# Designing a minibinder for an ENTH domain-containing protein

The target is an ENTH domain-containing protein from Pentapetalae.

Target sequence: MDMSILGSNNSGNMGAPFFNEFKKQASFFLKEKIKTARLALTDVTPAQLLTEEATNGNPWGPDTRTLKIISKAAFEVDDYWRIVDVLHKRLMRFERKNWRLSYKALIALEHLLTQGPESVAEEFQSDRDVIRDMESFQYIDEKGFNWGFNVRKKSERILKLLEKGPSSQGREGSSSEANQRH

Starting binder: NSPGEQQFLRMIYDMSQEISEDELYEKFVAFMRELAEDDQEFADLFENADEETLRAVFQEVLRLARQ

This is the structural model for those sequences.
């Protein structure tokens, strides 16, 4: 299906607004069909889909309500592994052009490390190398906002939370490390 | 049922009368790839959908187009 045909049937200037609206409406329609088909044909769950949506490419981040729902769902064994798998993939696929997906995964991981099951810290030890790579990310957008700074700061925070995993919580000395969250 | 949705279904129906279902599926996937270039949420959903899911979406779209 070649969308240039639609544009050629309209004048160039008048065709562009209708073509953009057509694409937006088709996109909305097809997104709903894709989600419905995945729920019907695969073993995906609503918690898995919500985690994918919370860490998607939209310029806005996940809100606190969404993060609370994900963290609560993580206490159920089946959804725990689905949520973890989504976040592992978002982190492992880190690269400059899709940095936002991995950054949102760090946001969700932080919420899980502080509000979710204690096992999350051990589970994400395998992702430390990629999170360490994110500590070097540099990006300033066209409006002058330093996203690189935000990504690096969140990465540092996550690495500190991973150092305080279950083995470190068994000692009284772990409380002094909490004072380094500045 | 937005006007764009109805226009899209009309296009699918018209093409289904002119080309094979396999050819139409290939064009359908190409259109989805094009949408993914302009819509990051769509790109994520499209990337996470396996072939079975995309074919099921195509069959449902074709079913709706034939109503």
């Amino acid at each position: 299906m070649d969308m240039s045909i639609l544009g050629s049937n309209n004048s160039g200037n008048m065709g562009a607004p209708f073509f953009n609206e057509f694409k937006k409406q088709a996109s909305f329609f097809l997104k709903e069909k894709i989600k419905t088909a995945r729920l019907a044909l695969t073993d995906v769950t609503p918690a898995q889909l919500l985690t994918e949506e919370a860490t998607n490419g939209n310029p806005w981040g996940p809100d606190t309500r969404t993060l609370k729902i994900i963290s609560k769902a993580a206490f159920e064994v089946d959804d725990y592994w689905r949520i973890v798998d989504v976040l592992h993939k978002r982190l492992m696929r880190f690269e400059r052009k899709n940095w936002r997906l991995s950054y949102k995964a760090l946001i969700a991981l932080e919420h899980l490390l502080t509000q979710g099951p204690e096992s999350v810290a051990e589970e994400f030890q395998s992702d430390r190398d990629v999170i360490r790579d994110m500590e070097s990310f540099q990006y300033i957008d066209e409006k002058g906002f330093n996203w690189g700074f935000n990504v690096r700061k969140k990465s540092e925070r996550i690495l500190k939370l991973l150092e305080k995993g279950p083995s470190s919580q068994g000692r009284e000395g772990s409380s002094s490390e909490a004072n380094q969250r500045h | 049922n937005s006007p764009g949705e109805q226009q899209f279904l009309r296009m699918i129906y018209d093409m289904s009368q002119e080309i094979s279902e396999d050819e139409l599926y290939e064009k359908f996937v190409a259109f989805m790839r094009e949408l993914a270039e302009d819509d990051q949420e769509f790109a994520d959903l499209f990337e996470n959908a396996d072939e079975e899911t995309l074919r099921a979406v195509f069959q449902e779209v074709l079913r709706l187009a034939r109503q």

All structures and binding effects described here are computed, and however plausible they seem, none has been measured.

## The binder's helix 4 and the target's Asn58 loop

Variant 1: what does P3E/Q7I/T53V do to the starting binder?

Prediction: It outperforms the start in silico and becomes the best design so far. In binder helix 1, Ile7 keeps glutamine's contact with target Phe22 and adds Phe18. In helix 4, Val53 meets target Ala37 and Arg38 as threonine did, while binder position 3 still only grazes target Gln25. Extra nonpolar packing may explain the gain.

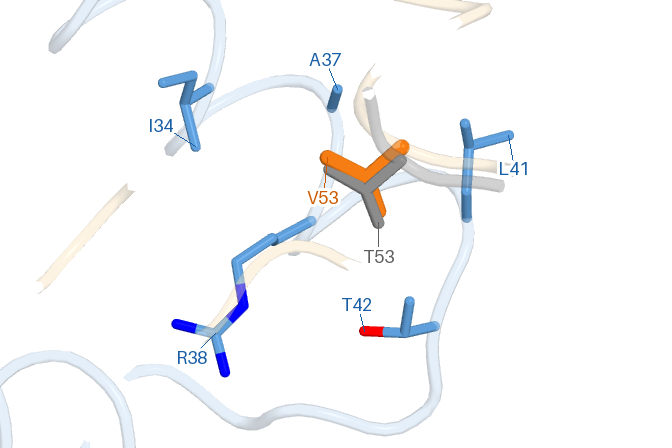
T53V near target Ala37, Arg38 and Leu41, with the old side chain gray, the new one orange and target residues blue. These views use one predicted model apiece and draw its polar contacts as dashes; some don't hold up in repeat predictions, and the text doesn't count them.

Variant 2: how does E5K/D38N/E41M compare with variant 1?

Prediction: This variant underperforms in silico and is set aside. Binder Asn38 gives up aspartate's salt bridge to target Lys23, and Met41 gives up glutamate's to target Lys31, resting against Asn56 and Asn58. Binder Lys5 still lies on target Phe29. Removing acids opposite both lysines may contribute.

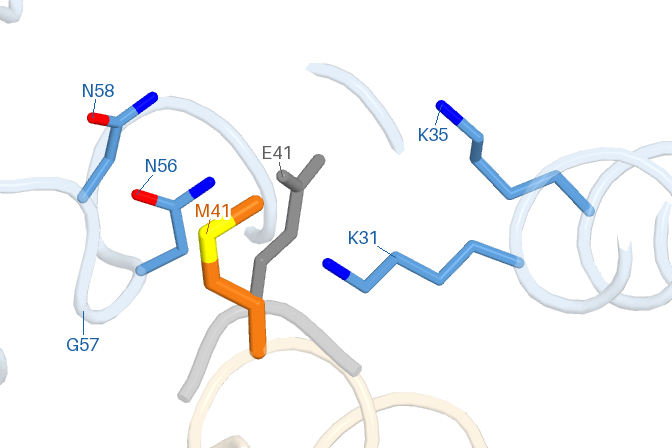
E41M beside target Lys31, Asn56 and Asn58.

Variant 3: what happens when variant 1 receives I12M/D22E/Q40G?

Prediction: The result outperforms variant 1 in silico, and all three edits carry forward. In binder helix 3, Gln40 lay against target Gly57, whereas Gly40 forms a backbone hydrogen bond to target Asn58. Losing the side chain may let that loop approach. Binder position 12 switches from target Met1 to Leu6, and position 22 stays off the interface.

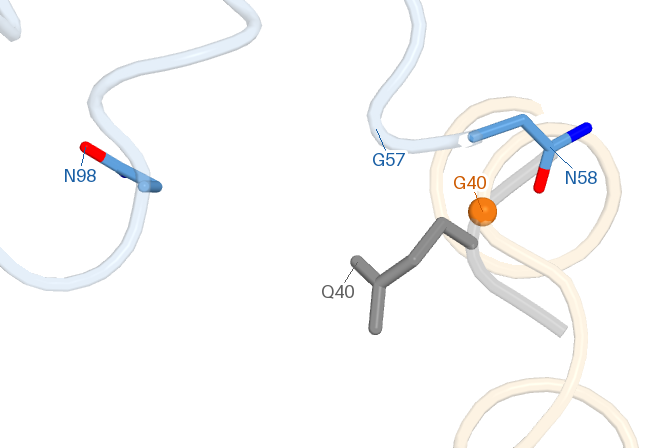
Q40G with target Gly57 and Asn58.

## Around target Lys23, Leu30 and Lys31

Variant 4: how does E3D/E5A/F42D fare against variant 3?

Prediction: It underperforms in silico, so variant 3 stays. Binder Phe42 covered target Ser27, Leu30, Lys31 and Ile34, but Asp42 reaches only Lys31. It gains a salt bridge there while binder Asp39 loses its own. Binder positions 3 and 5 keep their contacts, so a charge on this partly nonpolar surface is the likeliest cost.

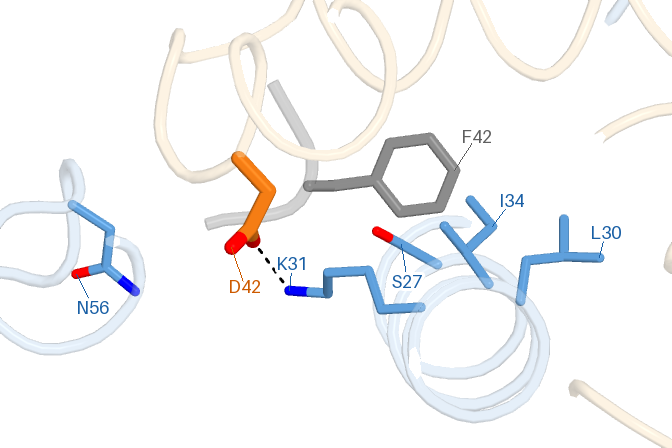
F42D among target Ser27, Leu30, Lys31 and Ile34.

Variant 5: what is the effect of M11L/F31I/E34A?

Prediction: In silico, the combination underperforms variant 3 and is dropped. In binder helix 2, Phe31 spanned target Leu6, Phe22 and Ala26, while Ile31 touches only Met3. Binder Ala34 loses glutamate's salt bridge to target Lys23, and position 11 shifts from target Met3 and Ile5 to Met1 and Leu6. The cost cannot be assigned to one edit.

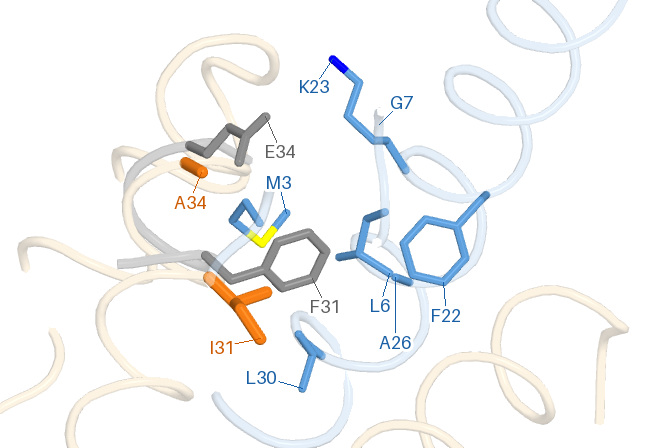
F31I/E34A near target Leu6, Phe22, Lys23 and Ala26.

Variant 6: where does E5F/E34K/E41D lead?

Prediction: Variant 3 remains ahead, as this one underperforms in silico. Binder Lys34 cannot pair with target Lys23. The shorter Asp41 trades salt bridges with target Lys31 and Lys35 for hydrogen bonds to the backbone of Gly57 and Asn58. Binder Phe5 stays on target Phe29 and adds a backbone hydrogen bond to Gln25. As in variants 4 and 5, binder Gly40 loses its bond to target Asn58, which may matter.

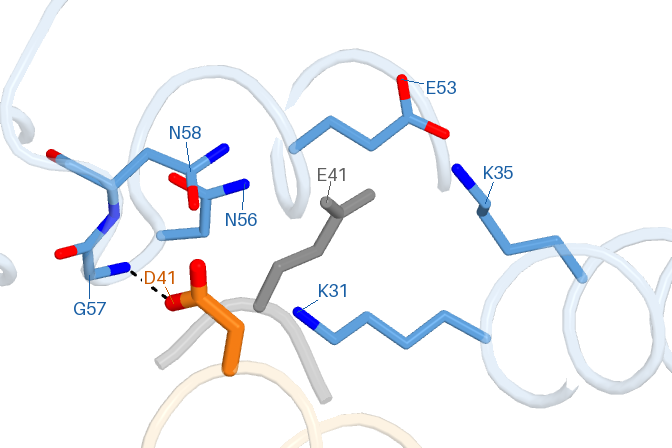
E41D with target Lys31, Lys35, Gly57 and Asn58.

Variant 7: what does I7K/M11W/L35Y change?

Prediction: It matches variant 3 in silico and is not kept. Binder Tyr35 extends leucine's contacts with target Lys23 and Ser27 to Ala26 and Leu30, and Lys7 lies on target Phe18 and Phe22. However, binder Trp11 loses methionine's contacts, and Phe8 and Phe31 both leave target Phe22. Gains and losses may cancel.

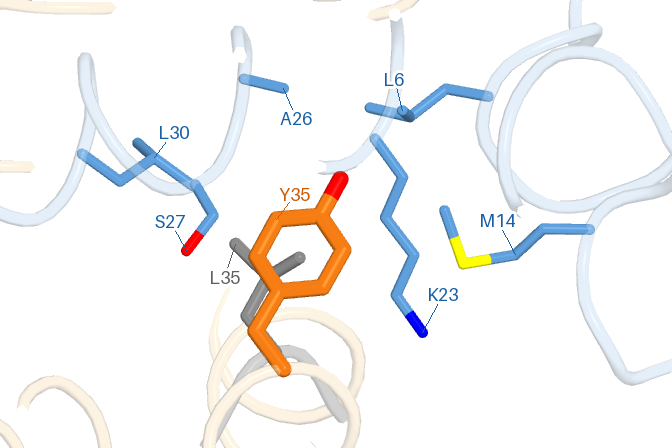
L35Y beside target Lys23, Ala26, Ser27 and Leu30.

Variant 8: how does F8L/K27Q/E41G/F42L perform?

Prediction: This set outperforms variant 3 in silico and becomes the best design so far. Binder Gly41 exchanges glutamate's salt bridges for a backbone hydrogen bond to target Asn58, also removing a like-charge approach to target Glu53. Binder Leu42 keeps only target Ser27 and Lys31, Leu8 keeps target Phe29 and Leu30 but releases Phe22, and Gln27 loses a faint touch on target Leu6. A closer fit to the loop may outweigh the lost contacts.

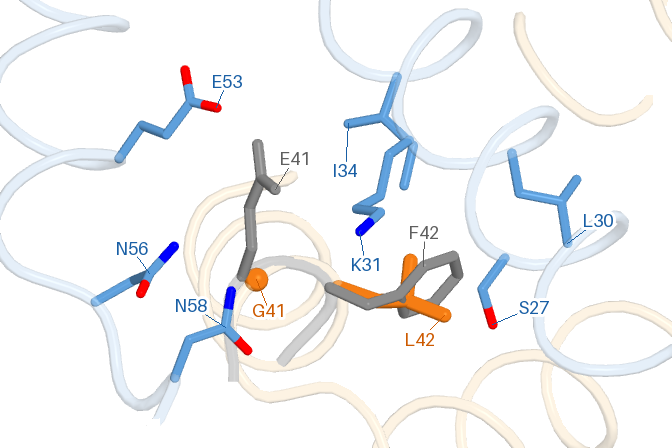
E41G/F42L near target Ser27, Lys31, Glu53 and Asn58.

## Target Ile34 and the edges of the interface

Variant 9: what follows from adding R10Y/L42V/L45F/V57Y to variant 8?

Prediction: It underperforms by a wide margin in silico and is discarded. No reliable bound arrangement emerges, so the new contacts are unknown. Previously, binder Leu42, Leu45 and Val57 together covered target Ser27, Lys31, Lys33, Ile34 and Lys35, while Arg10 had no lasting contact. Large rings at 45 and 57 could crowd this surface, though no edit is tested alone.

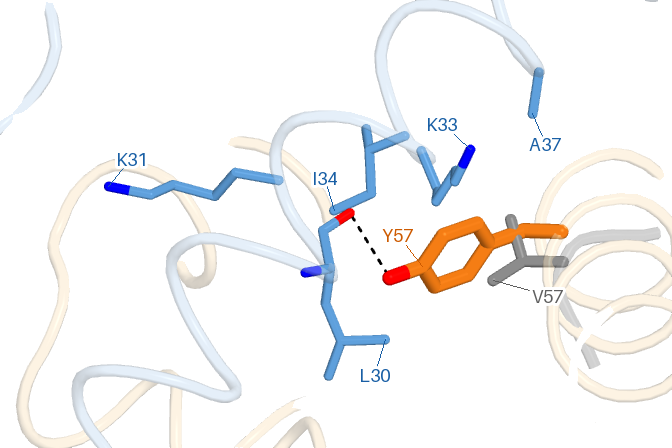
V57Y with target Lys33, Ile34 and Ala37.

Variant 10: does Q27P/A30L/D38R make a difference?

Prediction: The outcome is about level with variant 8 in silico, and the edits are left behind. Binder positions 27 and 30 have no stable target contact before or after. Binder Arg38 replaces a salt bridge to target Lys23 with a like-charge approach, suggesting that this bridge is dispensable and may not explain variant 2.

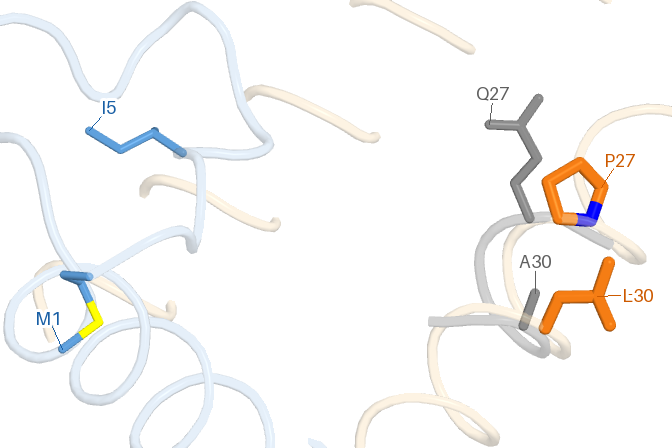
Q27P/A30L with target Met1 and Ile5.

Variant 11: how does G4Y/A49M/E60I compare?

Prediction: It underperforms variant 8 in silico and is not retained. Binder Tyr4 spreads over target Phe18, Glu21, Phe22 and Gln25 but loses glycine's backbone hydrogen bond to Gln25. Binder Met49 firms up a slight contact with target Ile34, while Ile60 loosens glutamate's hold on target Lys33. Binder Leu8 and Met32 both leave target Leu30, hinting that added bulk shifts the fit.

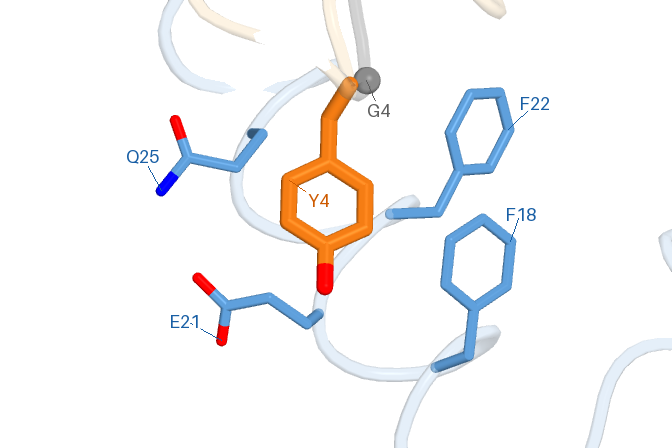
G4Y against target Phe18, Glu21, Phe22 and Gln25.

Variant 12: what comes of E3K/D44E/L45A?

Prediction: Variant 8 stays, with this one roughly equal in silico. Binder Glu44 retains aspartate's salt bridge to target Arg90 and its like-charge approach to Glu52. Binder Ala45 keeps target Ile34 but loses Lys31 and Lys35, so leucine's full reach appears optional. Binder position 3 only brushes target Gln25 with either charge.

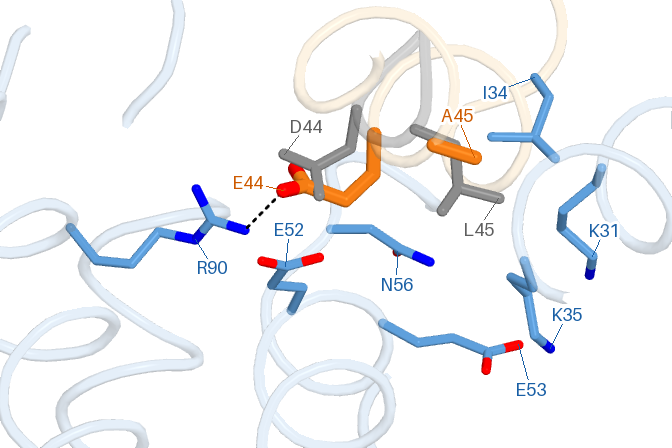
D44E/L45A near target Ile34, Glu52, Asn56 and Arg90.

## Target Phe22, Phe29 and the Asn58 loop

Variant 13: what does I7L/A56Y/V61M bring?

Prediction: It ties with variant 8 in silico and is not adopted. Binder Leu7 stays on target Phe22, swapping Phe18 for Leu6. Binder Tyr56 settles on target Ala37 and Leu41, which alanine hardly reached, and Met61 adds target Leu30 to Phe29. Binder Glu60 and Leu64 lose their contacts, perhaps offsetting these additions.

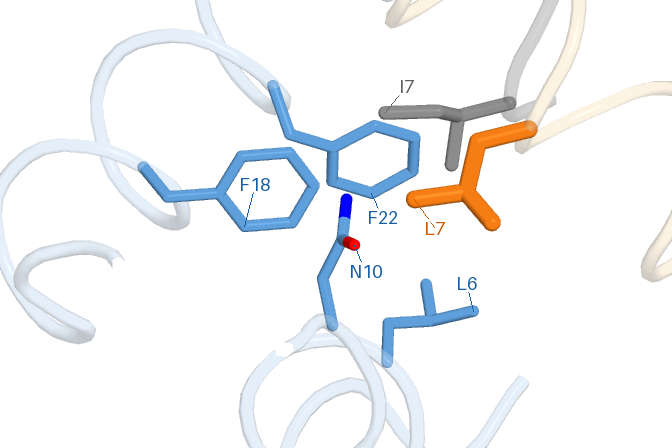
I7L among target Leu6, Phe18 and Phe22.

Variant 14: how does the design respond to E5V/I7W/Q27L?

Prediction: Little changes in silico, so variant 8 stands. Binder Trp7 keeps target Phe22 and trades Phe18 for Phe19. Binder Val5 rests on target Phe29 as glutamate did, and Leu27 remains off the interface. This aromatic patch seems to accept a larger side chain without rewarding it.

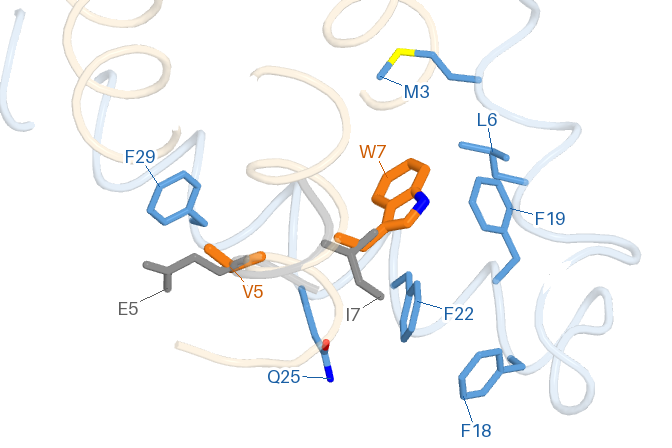
I7W/E5V near target Phe19, Phe22 and Phe29.

Variant 15: what about I7V/L8F/F28Y/V61A?

Prediction: These edits perform on a par with variant 8 in silico and are not kept. Binder Val7 holds target Phe22 but loses Phe18, while the restored Phe8 regains Phe22. Binder Tyr28 largely withdraws from target Leu30, and Ala61 still meets target Phe29. The tie suggests that F8L was not the main source of variant 8's gain.

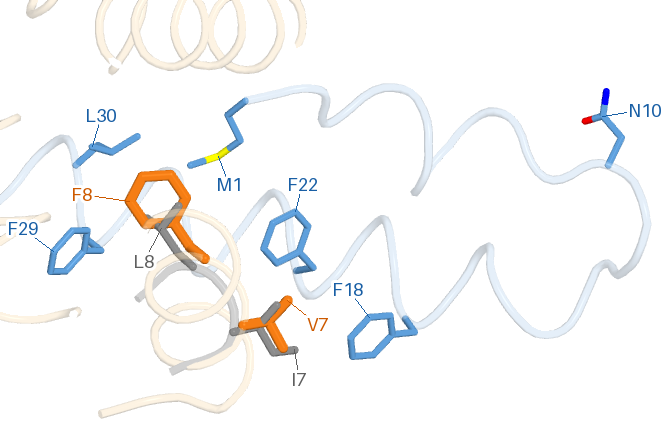
L8F/I7V with target Phe18, Phe22, Phe29 and Leu30.

Variant 16: what is the result of S2T/G41E/N48Q?

Prediction: It underperforms in silico, leaving variant 8 in place. Binder Glu41 keeps the backbone bond to target Asn58 and recovers salt bridges to Lys31 and Lys35, but again sits near target Glu53. Binder Asp44 loses target Asn56. Binder Thr2 adds a hydrogen bond to target Gln25, and position 48 remains peripheral. Together with variant 8, this suggests that glycine suits position 41, perhaps by avoiding crowding and repulsion.

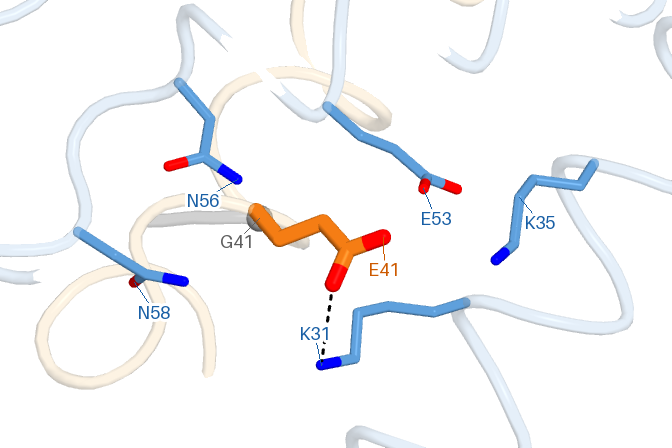
G41E beside target Lys31, Lys35, Glu53 and Asn58.

Variant 17: how does I7M/Q27E/F31L fare?

Prediction: In silico it is comparable to variant 8, which it does not replace. Binder Leu31 leaves target Leu6, Phe22 and Ala26 for Met1 and Met3, while Met7 adds Leu6 to isoleucine's contacts. Binder Glu27 hydrogen-bonds to the backbone of target Met1, which glutamine did not reach. These additions may compensate for the missing ring.

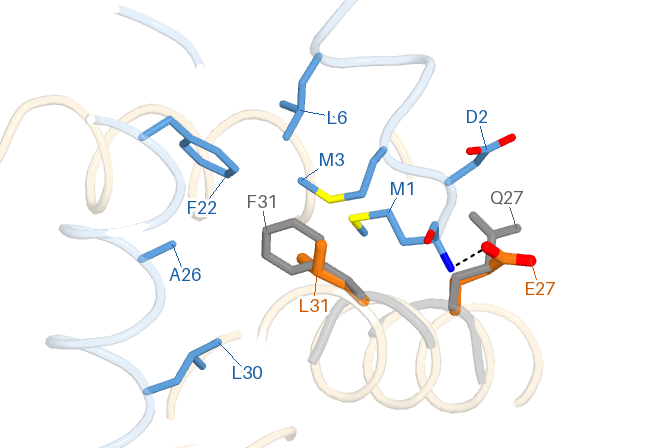
F31L/Q27E near target Met1, Met3, Leu6 and Phe22.

## What this target wants from a binder

Variant 8 is the best design overall and far outperforms the start in silico. It carries P3E/Q7I/F8L/I12M/D22E/K27Q/Q40G/E41G/F42L/T53V.

Final binder: NSEGEQILLRMMYDMSQEISEEELYEQFVAFMRELAEDDGGLADLFENADEEVLRAVFQEVLRLARQ

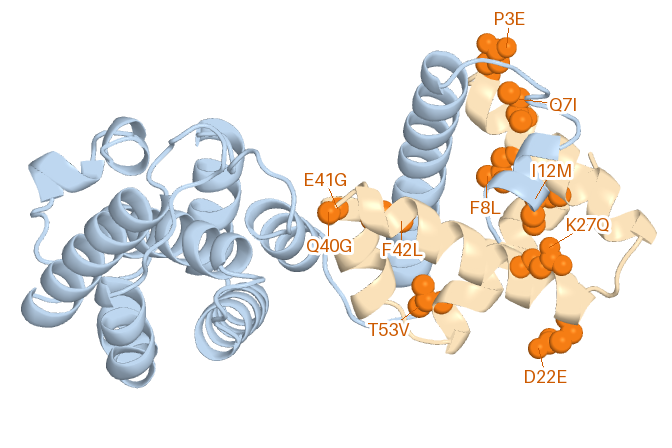
The final complex, with the target pale blue, the binder pale orange and side chains that differ from the start as orange spheres.

The predictions favor nonpolar coverage of the target's helical face. Binder Ile7, Leu8, Phe28, Phe31, Met32, Val61 and Leu64 cover the surface around target Phe22, Phe29 and Leu30, while Leu42, Leu45, Val53 and Val57 continue along Lys31, Ile34 and Arg38. Binder position 7 tolerates many side chains, and positions 8 and 31 accept leucine or phenylalanine in the combinations tried.

They also favor glycine at binder positions 4, 40 and 41, where the backbone bonds to target Gln25 and Asn58. Binder Asp38, Asp39 and Asp44 pair with target Lys23, Lys31 and Arg90, but extra salt bridges do not guarantee stronger predicted binding, and those at 38 and 39 can be lost with little change.

The computed results argue against aspartate at binder position 42, isoleucine at 31, tyrosine at 4, glutamate restored at 41 and, above all, the combination containing large rings at 45 and 57. Because every edit came with others, these preferences remain inferences.